Designing an antibody Fv against the bacterial XisI protein

The target was the XisI protein from bacteria.

Target sequence: MDKLNQYQTIIQDLLLEHAKTKPAYGDIEVDVSFDAERHHYQIWHTGWLQKRWVHHCPMHFTIRNNKIWLLANSTEYDLAQELVEQGVPKQDIVLGFHPSYMRELSDYAVG

Starting Fv, numbered sequentially along each chain: VH: EVQLQQSGPELEKPGASVKISCKASGYTFTGYRMNWVKQSNGKSLEWIGNIGPHFGRTSYNQKFKGRATLTVDKSSSTAYMQLKSLTSEDSAVYYCARRAPKSSVLAYWGQGTTLTVSS VL: DIQMTQSPASLSASVGETVTITCRASKNIVKYLAWYQQKQGKSPQLLVYNAKILAEGVPSRFSGSGSGTQFSLKINSLQPEDFGSYYCQHDYMAPWTFGGGTKLEIK

A model of the two together, with the target as the first chain:
């Protein structure tokens, strides 16, 4: 079984589920952006909140060396645990938004 | 304080259907998936599956796929497990359980619901 | 699926003794092993996670050890409240599987 294809499917399904929820306020669009060639998987919020332009990526995954790197999570969801619950081993998950010394203290891989 | 309160004991006949509830309190219900565990003969523990309370997305242990149906009601912070076409092999104690905040270990358990299936 | 083989299935011991329960995983689970205690008629309670870390409130007479595929739970100086059943479980990846349990009985 190709880990890359498996992890891609898990990430895409996860982000599509989360994209079903729109922000409570504003005229905000929620879009997914999947680059399967470069392995970048993102949710984007774009639009107007009153008079402020919103352009924000609350969730961003990449795949590097058969590991899932969580590059952005500005939400309350524990996205890394959601991957584990979908069958991704903890040693194949990297909290990429943390420096290496913090990753050494986590329940996940350093790199 | 995290609490998981399960529905009471069930006595059923083969072929019947049962729905066990698990009411959660003391945490943000939509922040954690609800897990279900079967304990047979007072000994064997098996993870049945879990359900995400936000979207109702399920993950099942392959051994239980097609046997159990997991659902949630976000408005009442309650998770449910339904078993249909009961047989004597379904007699067991069923637990709901939630993971620890930073780990997938099951730190919070309901009190268990005993299901007895007999003719 | 990762199979967890726990031994012994049952064990008799006296208060004050030291006992060891073992758990073997069918593949390398690194450190991702938990131990639960279950007293008669109660739900399981977490004792140890990540192989060696005691859960909050667990007495220091309990200790976990091991990594990879071989793990142990040691209970020093058994107390009356320690009798019951013990289970290992991996939390490396779903599905989470349990060992077959060890019933610890008073001699």

All structures here were generated by a model, and all effects on binding were predicted by scoring them, not measured.

The first candidate carried heavy-chain N50D, in CDR-H2, where the asparagine only grazed target E85. It was predicted to bind worse than the starting design, which remained the parent, the best design so far and the base for the next swap. The model could not place the variant reliably, but an acid so near E85 would probably be repelled.

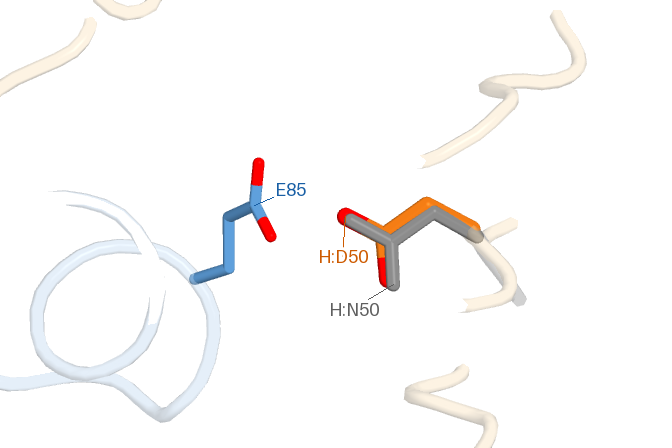
Heavy-chain N50D is laid onto the parent's pose near target E85, with the old side chain gray, the new one orange and the target residue blue. Dashes in these pictures mark polar contacts in a single prediction; the description keeps to bonds found in a majority of the models.

Next came light-chain A94K/W96Y, both in CDR-L3. A94 had brushed target V84, E85 and G87, while W96 rested against V84 and E85. This candidate was far superior by the score and became the parent. K94 lay against target E85 and hydrogen-bonded to its backbone, and Y96 kept the tryptophan's packing while adding a hydrogen bond to E85. Heavy-chain S59 also engaged E85, light-chain K31 bonded to the backbone of target S106, and heavy-chain R33 lost its salt bridge to E85. A ring bearing a hydroxyl plausibly suits a valine next to a glutamate, though neither swap can be credited alone.

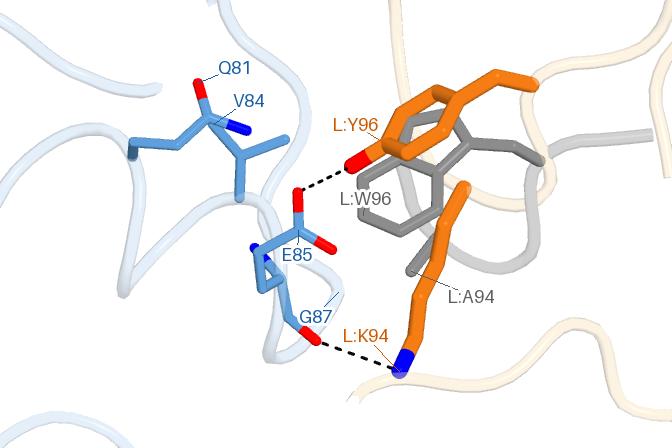
Light-chain A94K/W96Y is shown with target Q81, V84, E85 and G87.

In heavy-chain S103D/light-chain Y96H, the swaps replaced a CDR-H3 serine at the edge of target K90 and D107, and the newly installed tyrosine on V84 and E85. Predicted binding was worse, so the parent stayed. H96 still hydrogen-bonded to target E85 but lost the packing, and D103 pressed a negative charge against target D107. Either change could account for the decline.

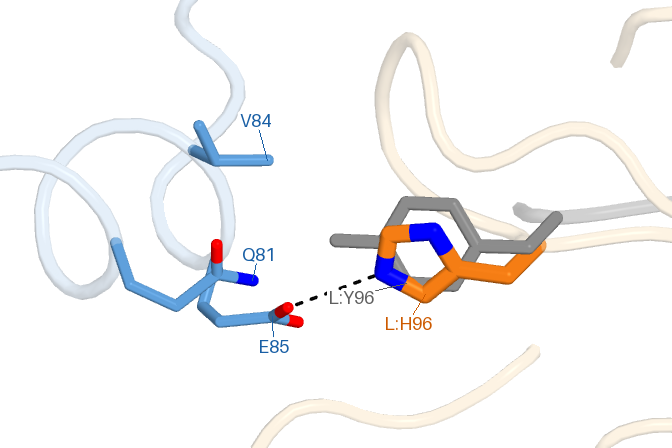
Light-chain Y96H appears beside target Q81, V84 and E85.

Light-chain K94V removed the lysine that lay against target E85 and bonded to its backbone. The candidate was predicted to bind better and was carried forward. V94 kept the packing without the bond. Heavy-chain S59 also lost its hydrogen bond to E85, while heavy-chain R57 met target Q86 and heavy-chain S104 bonded to target Q81. Despite the neighboring acid, a compact nonpolar side chain apparently served this position better than a long, flexible, positive one.

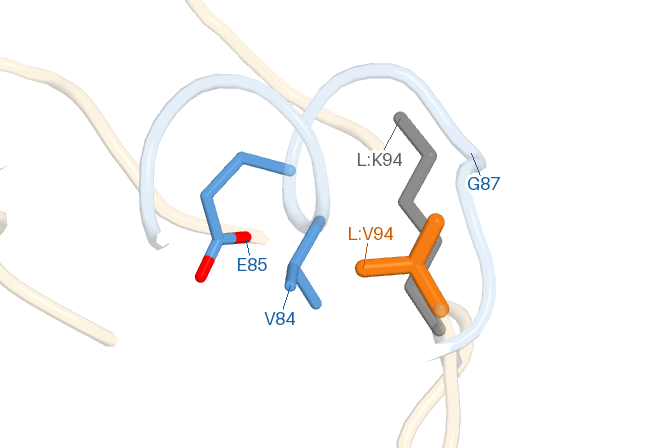
Light-chain K94V is drawn with target V84, E85 and G87.

Heavy-chain G31D/light-chain Y96T changed a CDR-H1 glycine with no lasting target contact, together with the tyrosine, which in this parent packed against target V84 and E85 and hydrogen-bonded to Q81 and E85. By the score it was far inferior, and it was dropped. No dependable pose emerged. Threonine is probably too short to do the tyrosine's work, although the added aspartate may also have contributed.

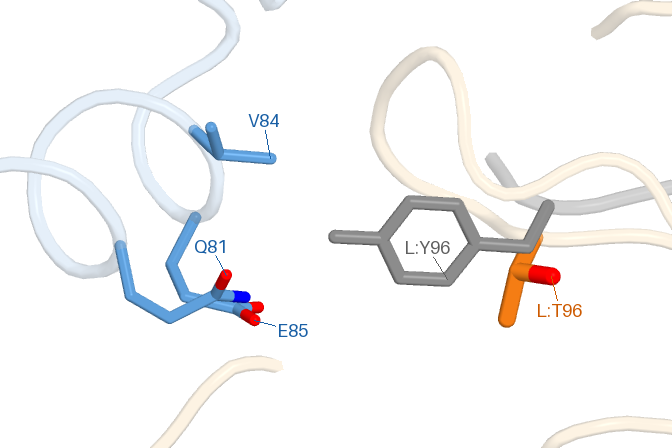
Light-chain Y96T is shown near target Q81, V84 and E85.

Another candidate combined heavy-chain S103D/light-chain Y92N. The serine lightly touched target K90 and D107, while Y92, in CDR-L3, lay across P89 and Q91 and shared a backbone-to-backbone hydrogen bond with K90. The pair was predicted to bind far worse and was set aside. N92 kept the P89 contact and the backbone bond, and added hydrogen bonds to target Q91 and the K90 backbone. However, neither it nor light-chain Y32 now packed on Q91, and D103 again sat near target D107. New polar contacts, here and elsewhere, seemingly could not offset the lost packing, the charge repulsion, or both.

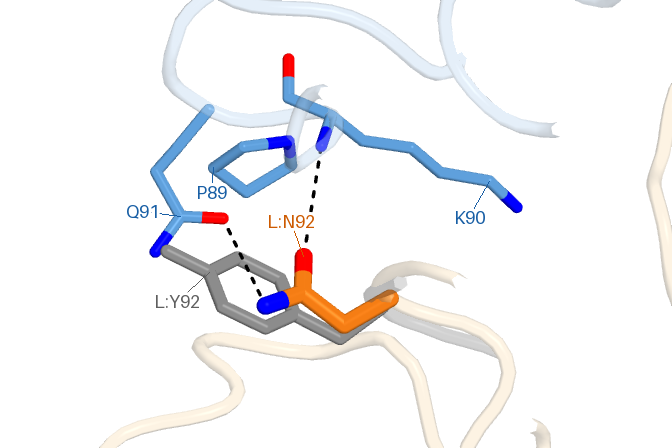
Light-chain Y92N appears with target P89, K90 and Q91.

Light-chain D91T replaced a CDR-L3 aspartate in mixed surroundings. It held target K90 through a salt bridge and a backbone hydrogen bond, but also lay close to the like-charged target D107. The swap proved far inferior by the score and was not kept. The model found no convincing pose, which suggests that pairing with K90 was worth more than relief from D107.

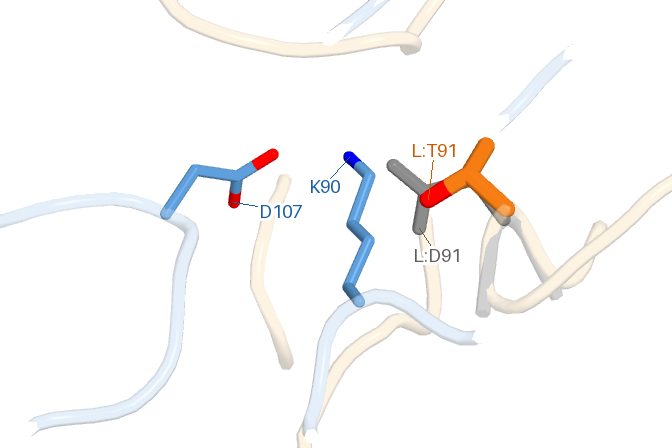
Light-chain D91T is drawn beside target K90 and D107.

With light-chain Y32H/V94I, the changes fell on the valine against target E85 and on a CDR-L1 tyrosine that packed on K90, Q91 and D107 while bonding to Q91 and the D107 backbone. Predicted binding was about the same, and the parent was retained. H32 lost target Q91 but kept the other contacts, I94 reached G87 as well as E85, and light-chain N50 gained a hydrogen bond to D107. Both swaps may have been tolerated, or a gain at one may have masked a loss at the other.

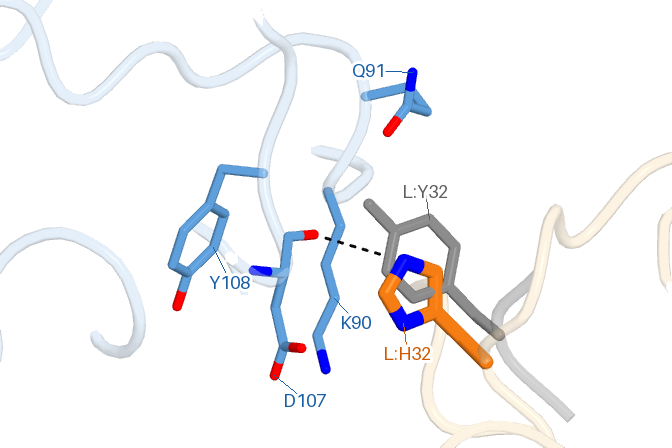
Light-chain Y32H is shown among target K90, Q91, D107 and Y108.

Light-chain D91E/Y96T altered both the aspartate paired with target K90 and the tyrosine contacting Q81, V84 and E85. This candidate was predicted to bind far worse and was discarded. Its pose was too uncertain to read. Glutamate preserves the charge but adds length, which may have spoiled the salt bridge. Yet Y96T had already appeared in a much poorer candidate, so D91E could not be judged separately.

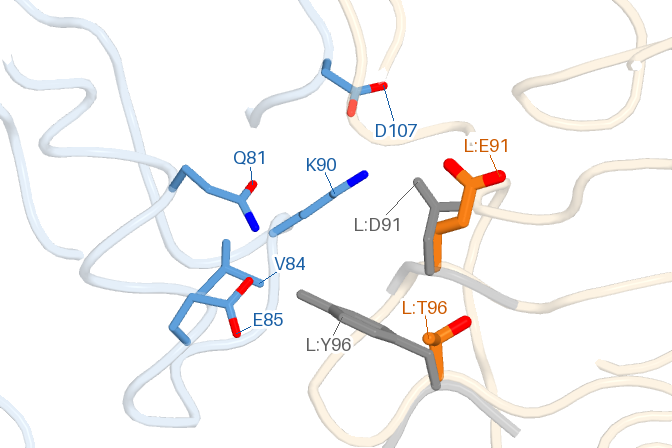
Light-chain D91E/Y96T appears with target Q81, V84, E85, K90 and D107.

Heavy-chain S103T/light-chain M93T put threonine in place of the serine bordering target K90 and D107 and of a CDR-L3 methionine resting on P89. The score was essentially unchanged, and neither swap was adopted. T103 packed against target D107, and T93 still touched P89. That contact apparently did not require methionine's length.

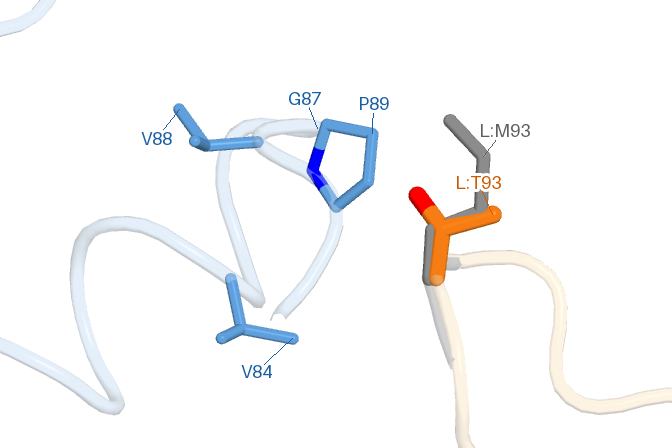
Light-chain M93T is drawn near target V84, G87, V88 and P89.

The next swaps were heavy-chain S104V/light-chain Y32W. S104, in CDR-H3, had hydrogen-bonded to target Q81 and K90, and Y32 had covered K90, Q91 and D107. Superior by the score, this candidate became the parent. V104 traded the serine's bonds for packing on target Q81. W32 extended the tyrosine's coverage to target Y108 and bonded to both the side chain and backbone of D107, though no longer to Q91. Heavy-chain S103 and light-chain N50 also gained bonds to D107, and heavy-chain R99 to Q81, while light-chain V30 lost touch with Q91. The broader ring and richer bonding around D107 may explain the gain, but the valine's share could not be separated.

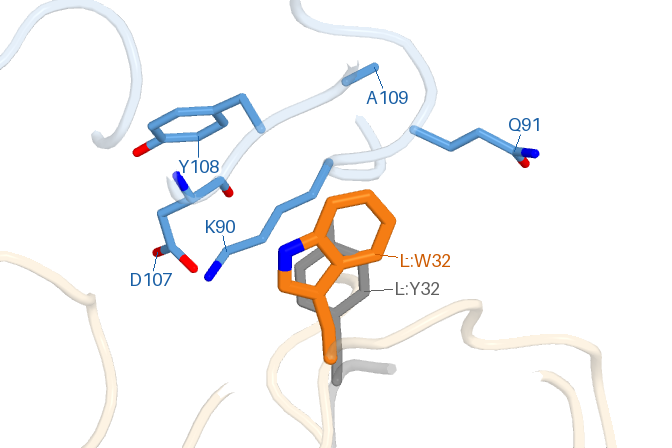
Light-chain Y32W is shown with target K90, Q91, D107, Y108 and A109.

Heavy-chain R99Y/light-chain Y96G replaced a CDR-H3 arginine, salt-bridged to target D78 and hydrogen-bonded to Q81, along with the tyrosine on V84 and E85. Binding was predicted to be far worse, and the parent stood. The model could not settle on a pose. Tyrosine cannot supply arginine's charge and glycine has no side chain to pack, so either loss could have been costly.

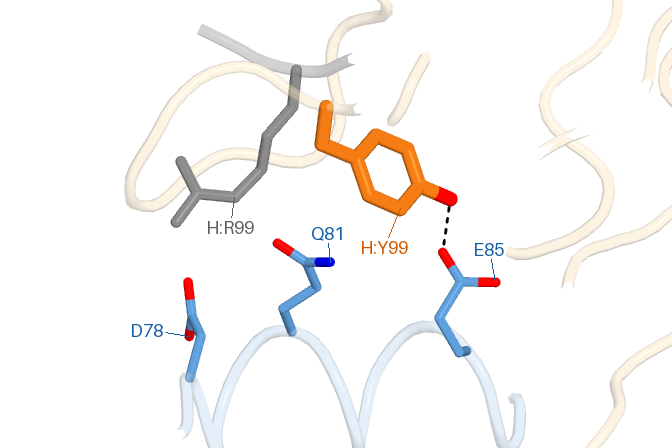
Heavy-chain R99Y appears beside target D78, Q81 and E85.

Heavy-chain R57L/R99S exchanged the CDR-H2 arginine lying against target Q86 and, again, the arginine holding D78 and Q81. The result was far inferior by the score and was rejected. No trustworthy pose was available here either. Loss of the D78 salt bridge is a plausible common cause for both R99 candidates, though each carried a second swap.

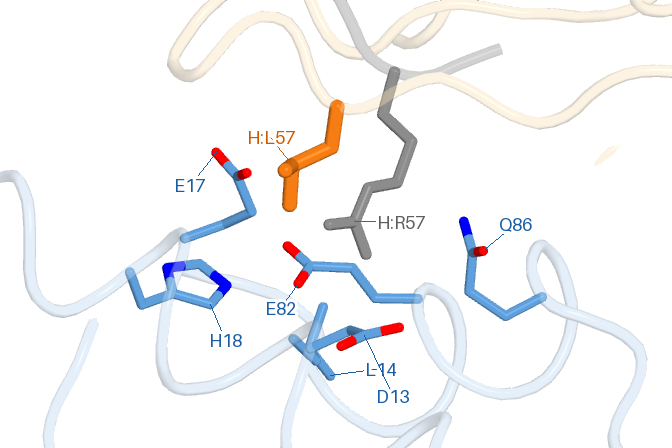
Heavy-chain R57L is drawn with target D13, L14, E17, H18, E82 and Q86.

In heavy-chain R33A/F55K, the CDR-H1 arginine had packed on target Q81 and E85, and the CDR-H2 phenylalanine on E17 and H18. The candidate was predicted to bind far worse and went no further. Its contacts could not be assigned with confidence. A lysine might seem a natural partner for target E17, but any attraction probably failed to make up for losing the ring, the arginine's bulk, or both.

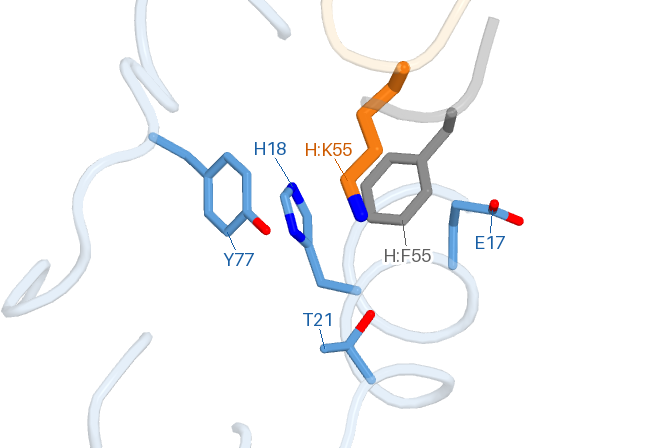
Heavy-chain F55K is shown near target E17, H18, T21 and Y77.

Heavy-chain V104S/light-chain W32F restored serine where valine touched target Q81, and replaced the tryptophan spanning K90, Q91, D107 and Y108. It was far inferior to the parent by the score and was not kept. S104 regained its bonds to target Q81 and K90, but F32 packed only on K90 and D107 and made no hydrogen bond. Light-chain K31 switched from the target S106 backbone to a salt bridge with D107, and heavy-chain R99 and S103 lost their hydrogen bonds. Tyrosine, histidine and tryptophan had all bonded to the D107 backbone, so phenylalanine's lack of a donor is a likely contributor.

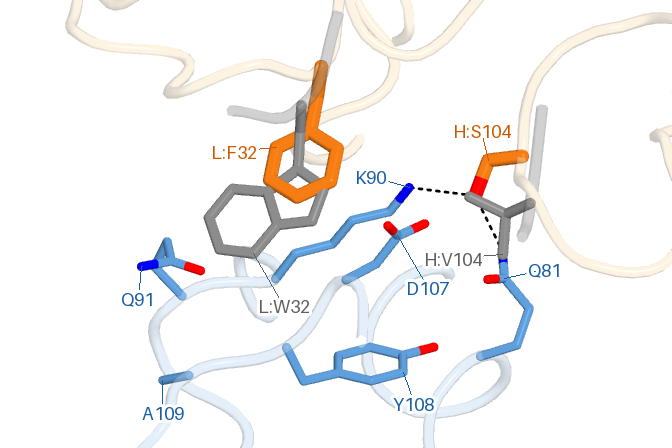
Heavy-chain V104S/light-chain W32F appears with target Q81, K90, Q91, D107 and Y108.

Heavy-chain H54Q changed a CDR-H2 histidine that leaned on target Y77. It made no clear difference to predicted binding, so the histidine stayed. Q54 packed on the same tyrosine, and heavy-chain R33 gained a salt bridge to target E82. The Y77 contact did not seem to depend on a ring.

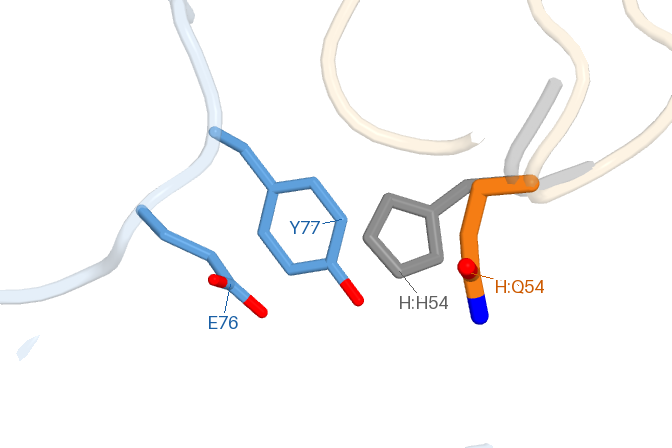
Heavy-chain H54Q is drawn beside target E76 and Y77.

Light-chain N50K replaced the CDR-L2 asparagine that hydrogen-bonded to target D107. The prediction was for far worse binding, and the parent was kept. K50 did form a salt bridge with D107, and light-chain V30 regained target Q91. However, hydrogen bonds disappeared between heavy-chain S103 and target D107, heavy-chain R99 and target Q81, and light-chain K31 and the target S106 backbone. The longer side chain may have disturbed a network worth more than the new charge pair.

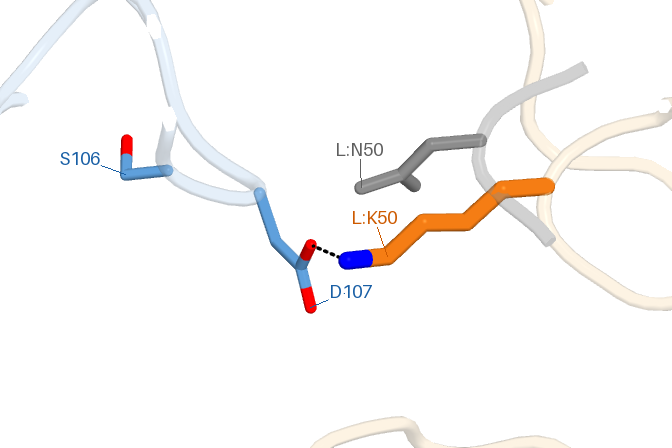
Light-chain N50K is shown with target S106 and D107.

The best design overall carried heavy-chain S104V and light-chain Y32W/A94V/W96Y. It was predicted to bind far better than the start, and its interface was modelled with confidence.

Final Fv: VH: EVQLQQSGPELEKPGASVKISCKASGYTFTGYRMNWVKQSNGKSLEWIGNIGPHFGRTSYNQKFKGRATLTVDKSSSTAYMQLKSLTSEDSAVYYCARRAPKSVVLAYWGQGTTLTVSS VL: DIQMTQSPASLSASVGETVTITCRASKNIVKWLAWYQQKQGKSPQLLVYNAKILAEGVPSRFSGSGSGTQFSLKINSLQPEDFGSYYCQHDYMVPYTFGGGTKLEIK

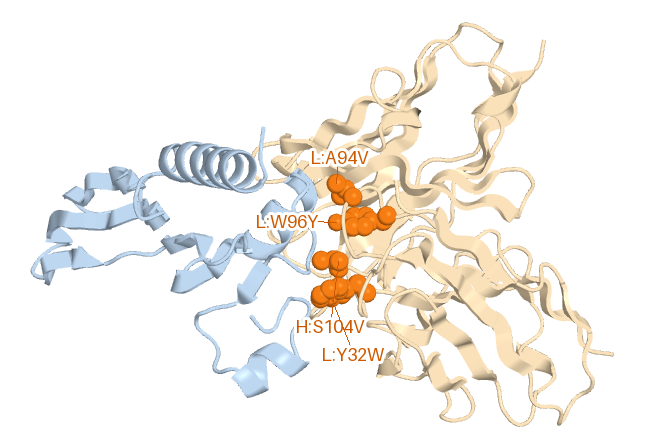
The whole final complex is shown with the target pale blue, the binder pale orange and the side chains that differ from the start as orange spheres.

Against this target, the predictions favored light-chain aromatics that both pack and hydrogen-bond: Y96 on target V84 and E85, Y92 along P89 to Q91, and W32 across K90, Q91, D107 and Y108. They favored a compact nonpolar residue at light-chain 94 and, in company with W32, valine at heavy-chain 104. The favored charge pairs were light-chain D91 with target K90 and, on less direct evidence, heavy-chain R99 with target D78. Target D107 was best served by neutral donors such as light-chain N50 and heavy-chain S103. Heavy-chain R33 and F55 appeared worth keeping, though they were only changed together, whereas heavy-chain 54 and light-chain 93 accepted other side chains that preserved their packing.

The predictions argued against acids at heavy-chain 50 or 103, next to target E85 and D107, and against lysine at light-chain 50 despite its salt bridge. Candidates that shrank the tyrosine at light-chain 92 or 96, or put a ring with no donor at light-chain 32, were also disfavored, although each of those swaps came with another.